# Side chain swaps in a minibinder against an abasic site processing protein

The starting design is a 64-residue helical minibinder with a loop at each end. Its target is an abasic site processing protein from Bacillota, and the modelling finds no convincing way to seat one on the other. All structures and binding effects here are computed, not measured, and may be mistaken.

Target sequence: MCGRYSLFFDDEYNRDISEIIKLIKSKYGQIDVKSGEIFPTNTAPVLVEQNSSVTPVPYKWGFPNFRNKGVIINARAETAEEKKTFKDSLLNRRCVIPSTGFYEWDKSKQKYLFNIQGSNALYMAGFYNFFKDEPRFIILTTSANSSVSSIHHRMPVVLEKQQIEDWITDTDKAVSILHNTPPSLIHTSVN

Starting binder: QYEVELPEELWKRLEEAFGVEFKDKKKDLKKLAKNEKNWAEYKEVVEKYQEELGEDLPLPPPKF

Folding the sequences together gives this model.
């Protein structure tokens, strides 16, 4: 399960993330996009298809769970195509969640930040839906590859930069990408 | 900032694993999970239940 991610932006360190934030601020004014750790129910930038282009928008993390008062924040890549709650969003409303890495804890409660080596950005696959006109997103998870599995048995579906447009705009390619092995990641111990 | 709603069956498994009865489920679980051995047991119980369900659950975020 991916329940926390990093979103730090600095023009020198992370131009791609900084450009996304600039576009959101220019279009939506001073929306409260948190820098630092992103938690469920926070509003965060995601990339969606609008007017035939990939467009950053500020959406809220988590579908409402109508059986209880909680939220649904992840969907498993292995079964999302079969789940009534997720299928329509997966096929018709895909998004990409830009980040500067995601967090996981091992069995000793040690916190790690995961990134792609040589990259200042980590893009996660997801989808969104509308709940009383409020747009909300979910992050897809998959089985951890060998770069993550010593720490946690699940990881987000991580996209390479060249896959972003295909994930968002092409359903057949998105279904193929959904089941690919994610790229190898590196991790850093965090306080 | 968000509410954690775990299935009743998972609460029952956690109570059995720790040999306790939760009176304030969220507060009691948070207090238990501060200990590393309890954290490891909590993580194992939840992960096993998630694999039985085939779904990821909205769990409380761990503290460092």
């Amino acid at each position: 399960m991916c329940g926390r991610y990093s979103l730090f932006f600095d023009d020198e360190y992370n131009r791609d993330i900084s450009e996304i934030i600039k576009l959101i601020k220019s279009k939506y004014g001073q929306i409260d996009v948190k820098s630092g750790e992103i938690f469920p129910t926070n509003t965060a930038p995601v990339l969606v298809e609008q007017n035939s282009s990939v467009t950053p928008v500020p959406y809220k993390w988590g579908f409402p769970n109508f059986r209880n008062k909680g939220v649904i924040i992840n969907a498993r890549a292995e079964t999302a195509e079969e789940k009534k709650t997720f299928k329509d969003s997966l096929l018709n409303r895909r998004c990409v969640i830009p980040s500067t890495g995601f967090y996981e804890w091992d069995k000793s409660k040690q916190k790690y930040l995961f990134n792609i080596q040589g990259s200042n950005a980590l893009y996660m696959a997801g989808f969104y839906n509308f709940f009383k006109d409020e747009p909300r997103f979910i992050i897809l998870t998959t089985s951890a590859n060998s770069s993550v599995s010593s720490i946690h048995h699940r990881m987000p579906v991580v996209l390479e930069k060249q896959q972003i447009e295909d994930w968002i705009t092409d359903t057949d390619k998105a279904v193929s990408i959904l089941h690919n092995t994610p790229p190898s990641l590196i991790h850093t111990s965090v306080n | 900032q968000y509410e954690v709603e775990l299935p009743e069956e998972l609460w029952k498994r956690l109570e059995e694993a720790f040999g306790v009865e939760f009176k304030d489920k969220k507060k009691d679980l948070k207090k238990l999970a501060k200990n590393e051995k309890n954290w490891a047991e909590y993580k194992e119980v939840v992960e096993k239940y998630q694999e039985e369900l085939g779904e990821d659950l909205p769990l409380p975020p761990p503290k460092f």

Each design makes one or more swaps in the parent sequence, meaning the best binder so far, and is compared with it.

## 1. E36H+K43I+P62A

Swapping E36H and K43I in the binder's third helix, along with P62A in its C-terminal loop, gives a predicted loss. The helix gives up an acid and a base, and the loop loses a stiffening proline. Neither version settles on the target, so there are no reliable contacts to explain the result. The starting design remains the parent sequence.

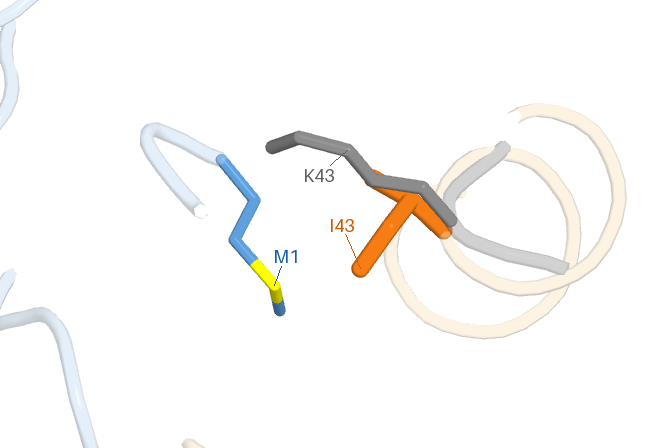
K43I near target M1, with the old binder laid onto the new pose, the old side chain in gray, the new one in orange and target residues in blue. Each close-up shows one of several predicted models, with close polar atoms joined by dashes; some don't hold up in repeat predictions, and the text doesn't count them.

## 2. Q1F

Q1F, at the binder's N-terminus, is predicted to impair binding. An aromatic ring can help when it has a surface to lie against, but the placement is as uncertain with phenylalanine as with glutamine. The cause of the loss is unclear, and the swap is dropped.

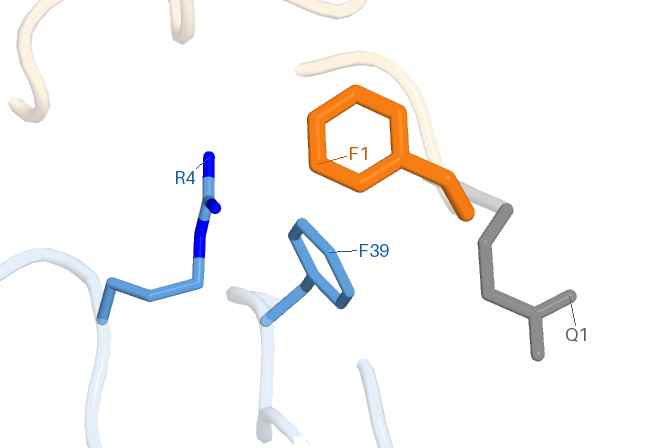
Q1F with target R4 and F39, the old binder laid onto the new pose.

## 3. Y2R+E5K+E51S

With Y2R+E5K+E51S, predicted affinity stays about level. The first two swaps put positive charges in the N-terminal loop, and the third removes an acid from the third helix. This sizeable shift in charge still leaves the binder without a definite position, and the parent sequence is unchanged.

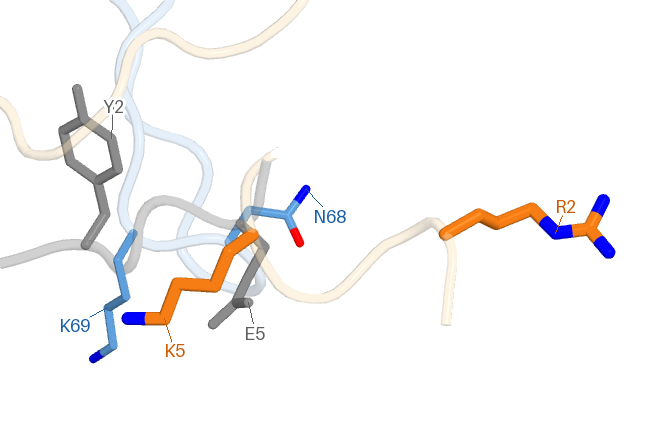
E5K and Y2R with target N68 and K69, the old binder laid onto the new pose.

## 4. P58A

The single swap P58A, in the C-terminal loop, brings a large predicted gain. The binder now has a well-defined place on the target. Its A58 rests against target P40 and makes a backbone-to-backbone hydrogen bond with target V71, which lies in a strand.

Proline has no amide hydrogen to donate, and its ring restricts the shape of the chain. Alanine restores that hydrogen and lets the backbone extend, which probably allows the loop to pair with the strand while a small methyl group fits beside P40. This design becomes the parent sequence.

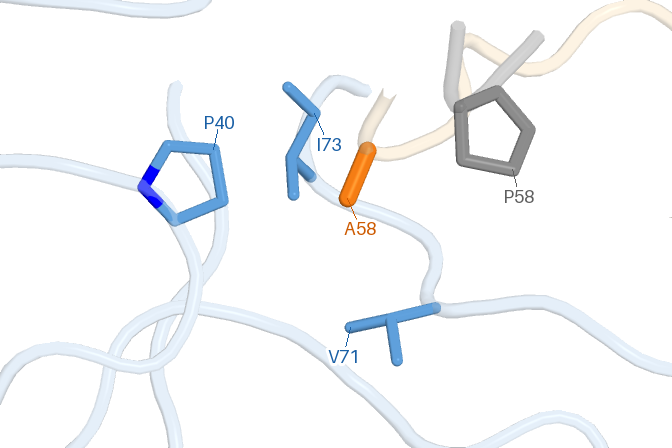
P58A with target P40, V71 and I73.

## 5. A33M+A40D+K43V

Predicted affinity falls with A33M in the second helix and A40D+K43V in the third. In the parent sequence, binder A33 hydrogen-bonds through its backbone to target K109, A40 lies against target K107, and K43 hydrogen-bonds to the backbone of target W105. None of the replacements holds a steady contact.

The binder also shifts, losing the salt bridge from its E8 to target K69 and the packing of its E55 on target K83. Valine cannot reproduce lysine's side chain hydrogen bond, and both valine and aspartate are poor helix formers. These are plausible causes, but the swaps are not tested separately, and all are discarded.

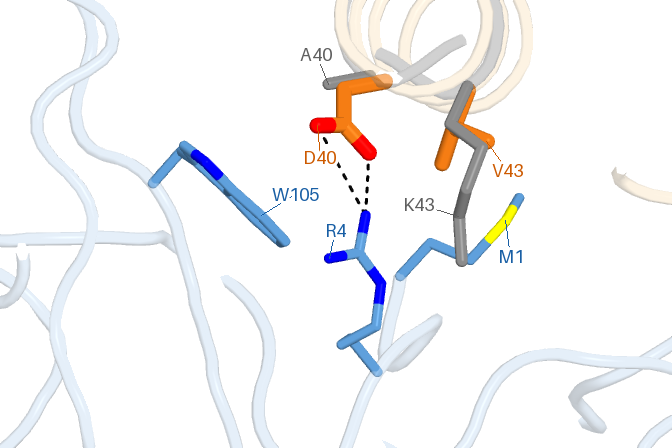
K43V and A40D with target M1, R4 and W105, the old binder laid onto the new pose.

## 6. E47R+G54Y+A58M

E47R+G54Y+A58M is predicted to be severely damaging, and the binder no longer finds a stable placement. Before the swaps, its E47 in the third helix hydrogen-bonds to target H152 and packs against H152 and H153. In the following loop, G54 only grazes target R76, K83 and F86, while A58 pairs with the target strand.

Each replacement is bulkier, and arginine also reverses a charge. Crowding is a reasonable guess, though no one swap can be blamed. The parent sequence stays.

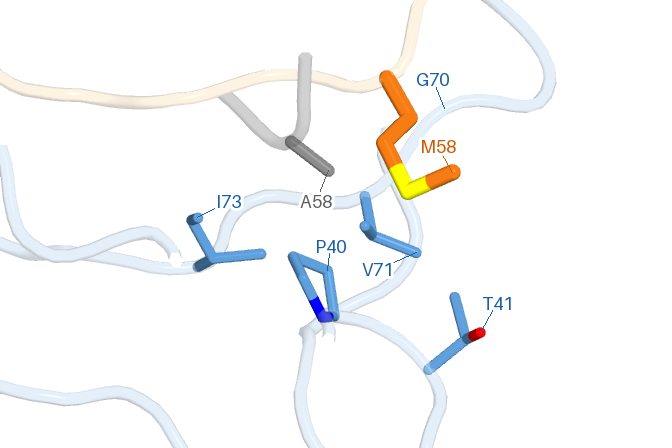
A58M with target P40, T41, G70, V71 and I73.

## 7. Q1I+L6Y+E8Y

Changing the N-terminal region with Q1I+L6Y+E8Y produces a large predicted loss. In the parent sequence, binder Q1 lies on target F39, L6 brushes target K69, and E8 in the first helix forms a salt bridge with that same lysine.

With the swaps, the whole placement becomes uncertain. The lost charge pair could matter, as could the larger ring at position 6 or the branched residue at position 1, but this design cannot distinguish them. None is kept.

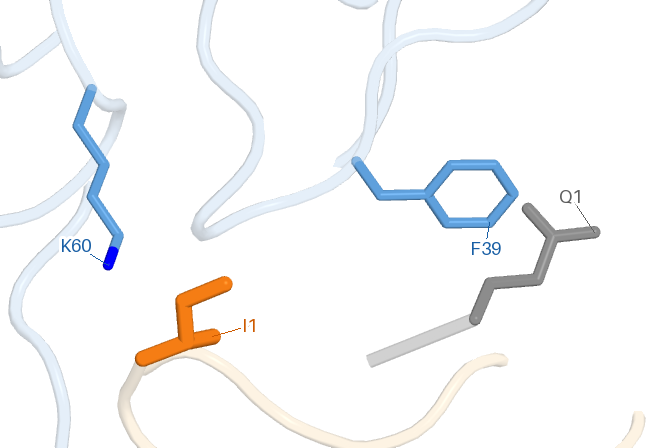
Q1I with target F39 and K60, the variant laid onto the earlier design's pose.

## 8. K63D

K63D, near the binder's C-terminus, is predicted to be advantageous. The lysine has no lasting contact with the target, whereas the aspartate forms salt bridges with target R4 and K111.

Reversing the charge seems to turn a residue at odds with this basic patch into a partner for it. D63 also comes close to the like charge of target E37, but the attraction apparently outweighs that cost. K63D joins P58A in the parent sequence.

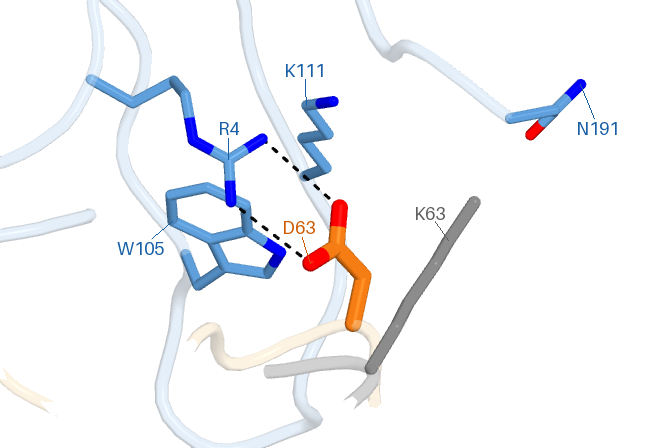
K63D with target R4, W105, K111 and N191.

## 9. G54A

Adding a methyl group through G54A is predicted to impair binding. Binder G54, just past the third helix, makes only glancing contact with target R76, T79, K83 and F86. A54 forms a backbone hydrogen bond to target K83, but the binder as a whole sits differently.

Glycine can adopt backbone angles that are costly for other residues, and the turn out of the helix may depend on them. That would also fit the loss in design 6, which includes G54Y. A new hydrogen bond does not guarantee a better interface, and the glycine stays.

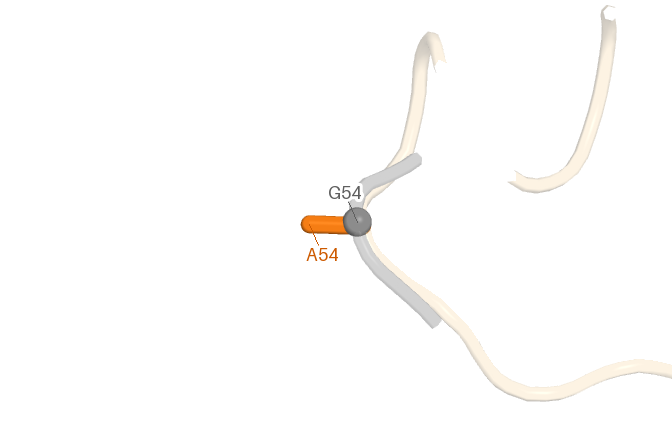
G54A, with the old binder laid onto the new pose and no target residue close enough to be drawn.

## 10. K43R

K43R, in the third helix, is predicted to be tolerated, with no clear gain or loss. Binder K43 hydrogen-bonds to target H152 and the backbone of target W105. Arginine keeps these bonds, reaches the backbone of target D106 as well, and packs against D106 and K107.

Both side chains are long hydrogen bond donors and appear to do much the same job. The extra contacts bring no evident benefit, so the parent sequence keeps its lysine.

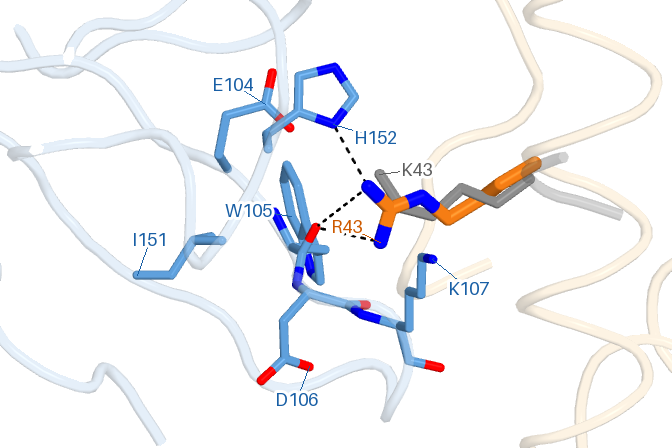
K43R with target W105, D106, K107 and H152.

## 11. E55F

Predicted affinity rises with E55F in the C-terminal loop. Binder E55 packs against target I72, K83 and F86 and forms a salt bridge with K83. Phenylalanine gives up the lysine but stays against I72 and F86. Elsewhere, binder P7 gains contact with target N68, and binder A40 with target K107.

An aromatic ring is a natural match for isoleucine and phenylalanine, and covering this hydrophobic patch is probably worth more than the charge pair it replaces. E55F is carried forward.

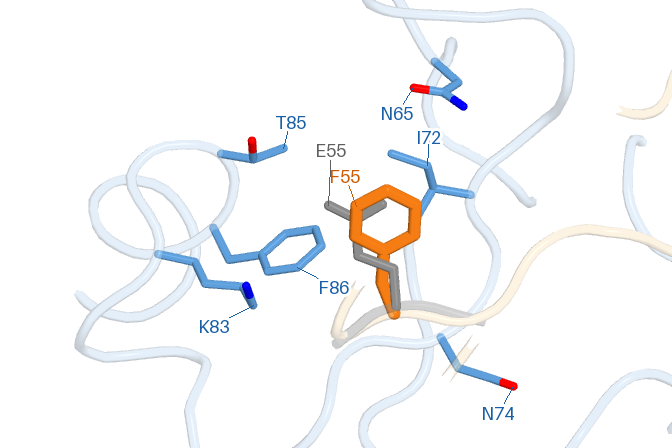
E55F with target I72, K83 and F86.

## 12. A33L+N38F+L59V

Together, A33L in the second helix, N38F in the third and L59V in the C-terminal loop yield a predicted gain. Their own contacts hardly change. Binder residue 33 keeps its backbone hydrogen bond to target K109, residue 38 still has no steady partner, and residue 59 still rests on target M1.

The differences appear elsewhere. Binder V4 now packs on target V71, while binder E5 gains a salt bridge with target K69 and a backbone-to-backbone hydrogen bond with target G70. In exchange, binder Y2 leaves target F39, P62 loses its backbone hydrogen bond to target K109, and D63 loses its salt bridge with target K111.

The swaps may subtly adjust the binder's shape, but the contacts do not reveal which is responsible. All three enter the parent sequence.

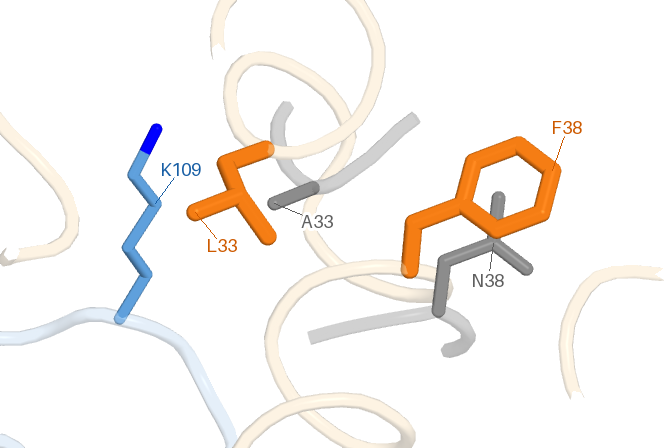
A33L and N38F with target K109.

## 13. E8Y

On its own, E8Y leaves predicted binding essentially unchanged. The first helix loses its salt bridge to target K69, and the tyrosine merely skims target N68. Binder K34 gains a backbone hydrogen bond to target K109, while binder L57 loses contact with target G70.

The bridge from E8 looks dispensable, perhaps because binder E5 also pairs with K69. This hints that the other swaps contribute to the loss in design 7, although the parent sequence has changed since then. E8 is retained.

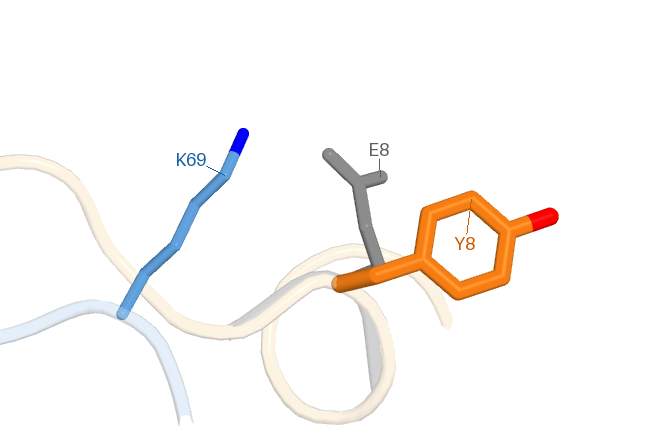
E8Y with target K69.

## 14. D56A

Trimming the loop aspartate with D56A is predicted to be neutral. Either binder residue packs on target M1 and N74 and makes backbone-to-backbone hydrogen bonds with target I73 and N74.

This position seems to work through its main chain, so the carboxylate can go at little cost. With nothing gained, the parent sequence keeps D56.

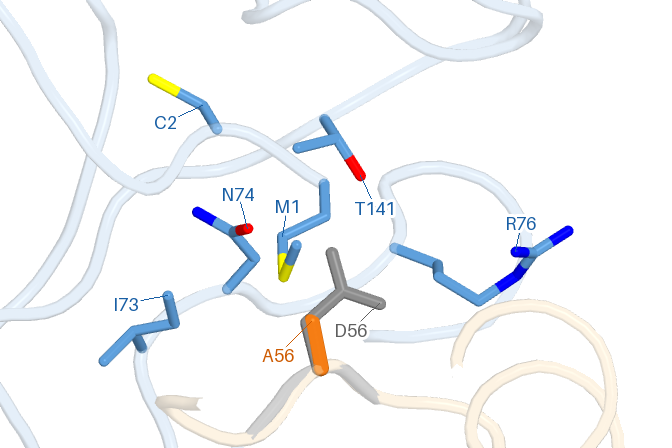
D56A with target M1, I73 and N74.

## 15. K43Q

The swap K43Q is predicted to be tolerated, making little difference either way. In the current parent sequence, binder K43 packs on target D106 and K107 and hydrogen-bonds to target H152. Glutamine instead bonds to the backbone of target W105, and binder E47 also loses its hold on H152.

Since lysine, arginine and glutamine perform similarly, positive charge appears unnecessary here. A flexible hydrogen bond donor may be enough, which would fit the losses in the designs containing isoleucine or valine, though those carry other swaps too. K43 stays.

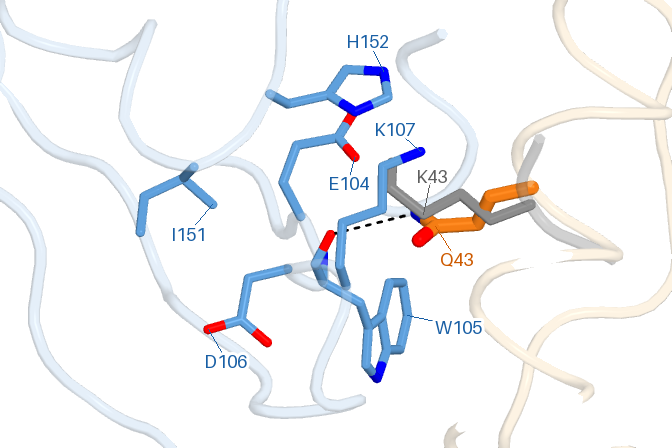
K43Q with target W105, D106, K107 and H152.

## The resulting binder

The best overall is design 12, which differs from the start by A33L+N38F+E55F+P58A+L59V+K63D. It shows a large predicted gain over the starting design and has a confidently modelled interface.

Final binder: QYEVELPEELWKRLEEAFGVEFKDKKKDLKKLLKNEKFWAEYKEVVEKYQEELGFDLAVPPPDF

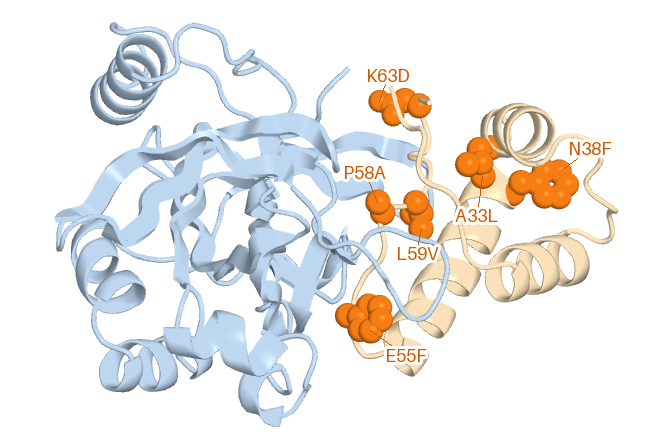
The whole final complex, with the target in pale blue, the binder in pale orange and side chains that differ from the start as orange spheres.

## What this target wants from a binder

Above all, the predictions favor a loop that can pair its backbone with target V71, I73 and N74. Binder positions 56 and 58 supply these bonds. Position 56 accepts aspartate or alanine, while position 58 does far better with alanine than with proline. Around them, the models favor glycine at 54, an aromatic ring at 55 against target I72 and F86, and an acid at 63 facing target R4. Aliphatic residues at 57 and 59 lie on target I72 and M1, respectively.

The third helix provides another modelled contact surface. Binder W39 and A40 pack against the target's W105 to K109 segment, E44 pairs with target K107, and E47 meets target H152 and H153. Position 43 accommodates a long polar donor, charged or not. Near the N-terminus, binder E5 and E8 face target K69, though E8 can be replaced.

The predictions argue against proline at 58, lysine at 63 and even a small side chain at 54. Branched hydrophobic residues at 43, arginine at 47 and extra bulk at 6 or 58 also call for caution, although the evidence against them comes only from combined swaps.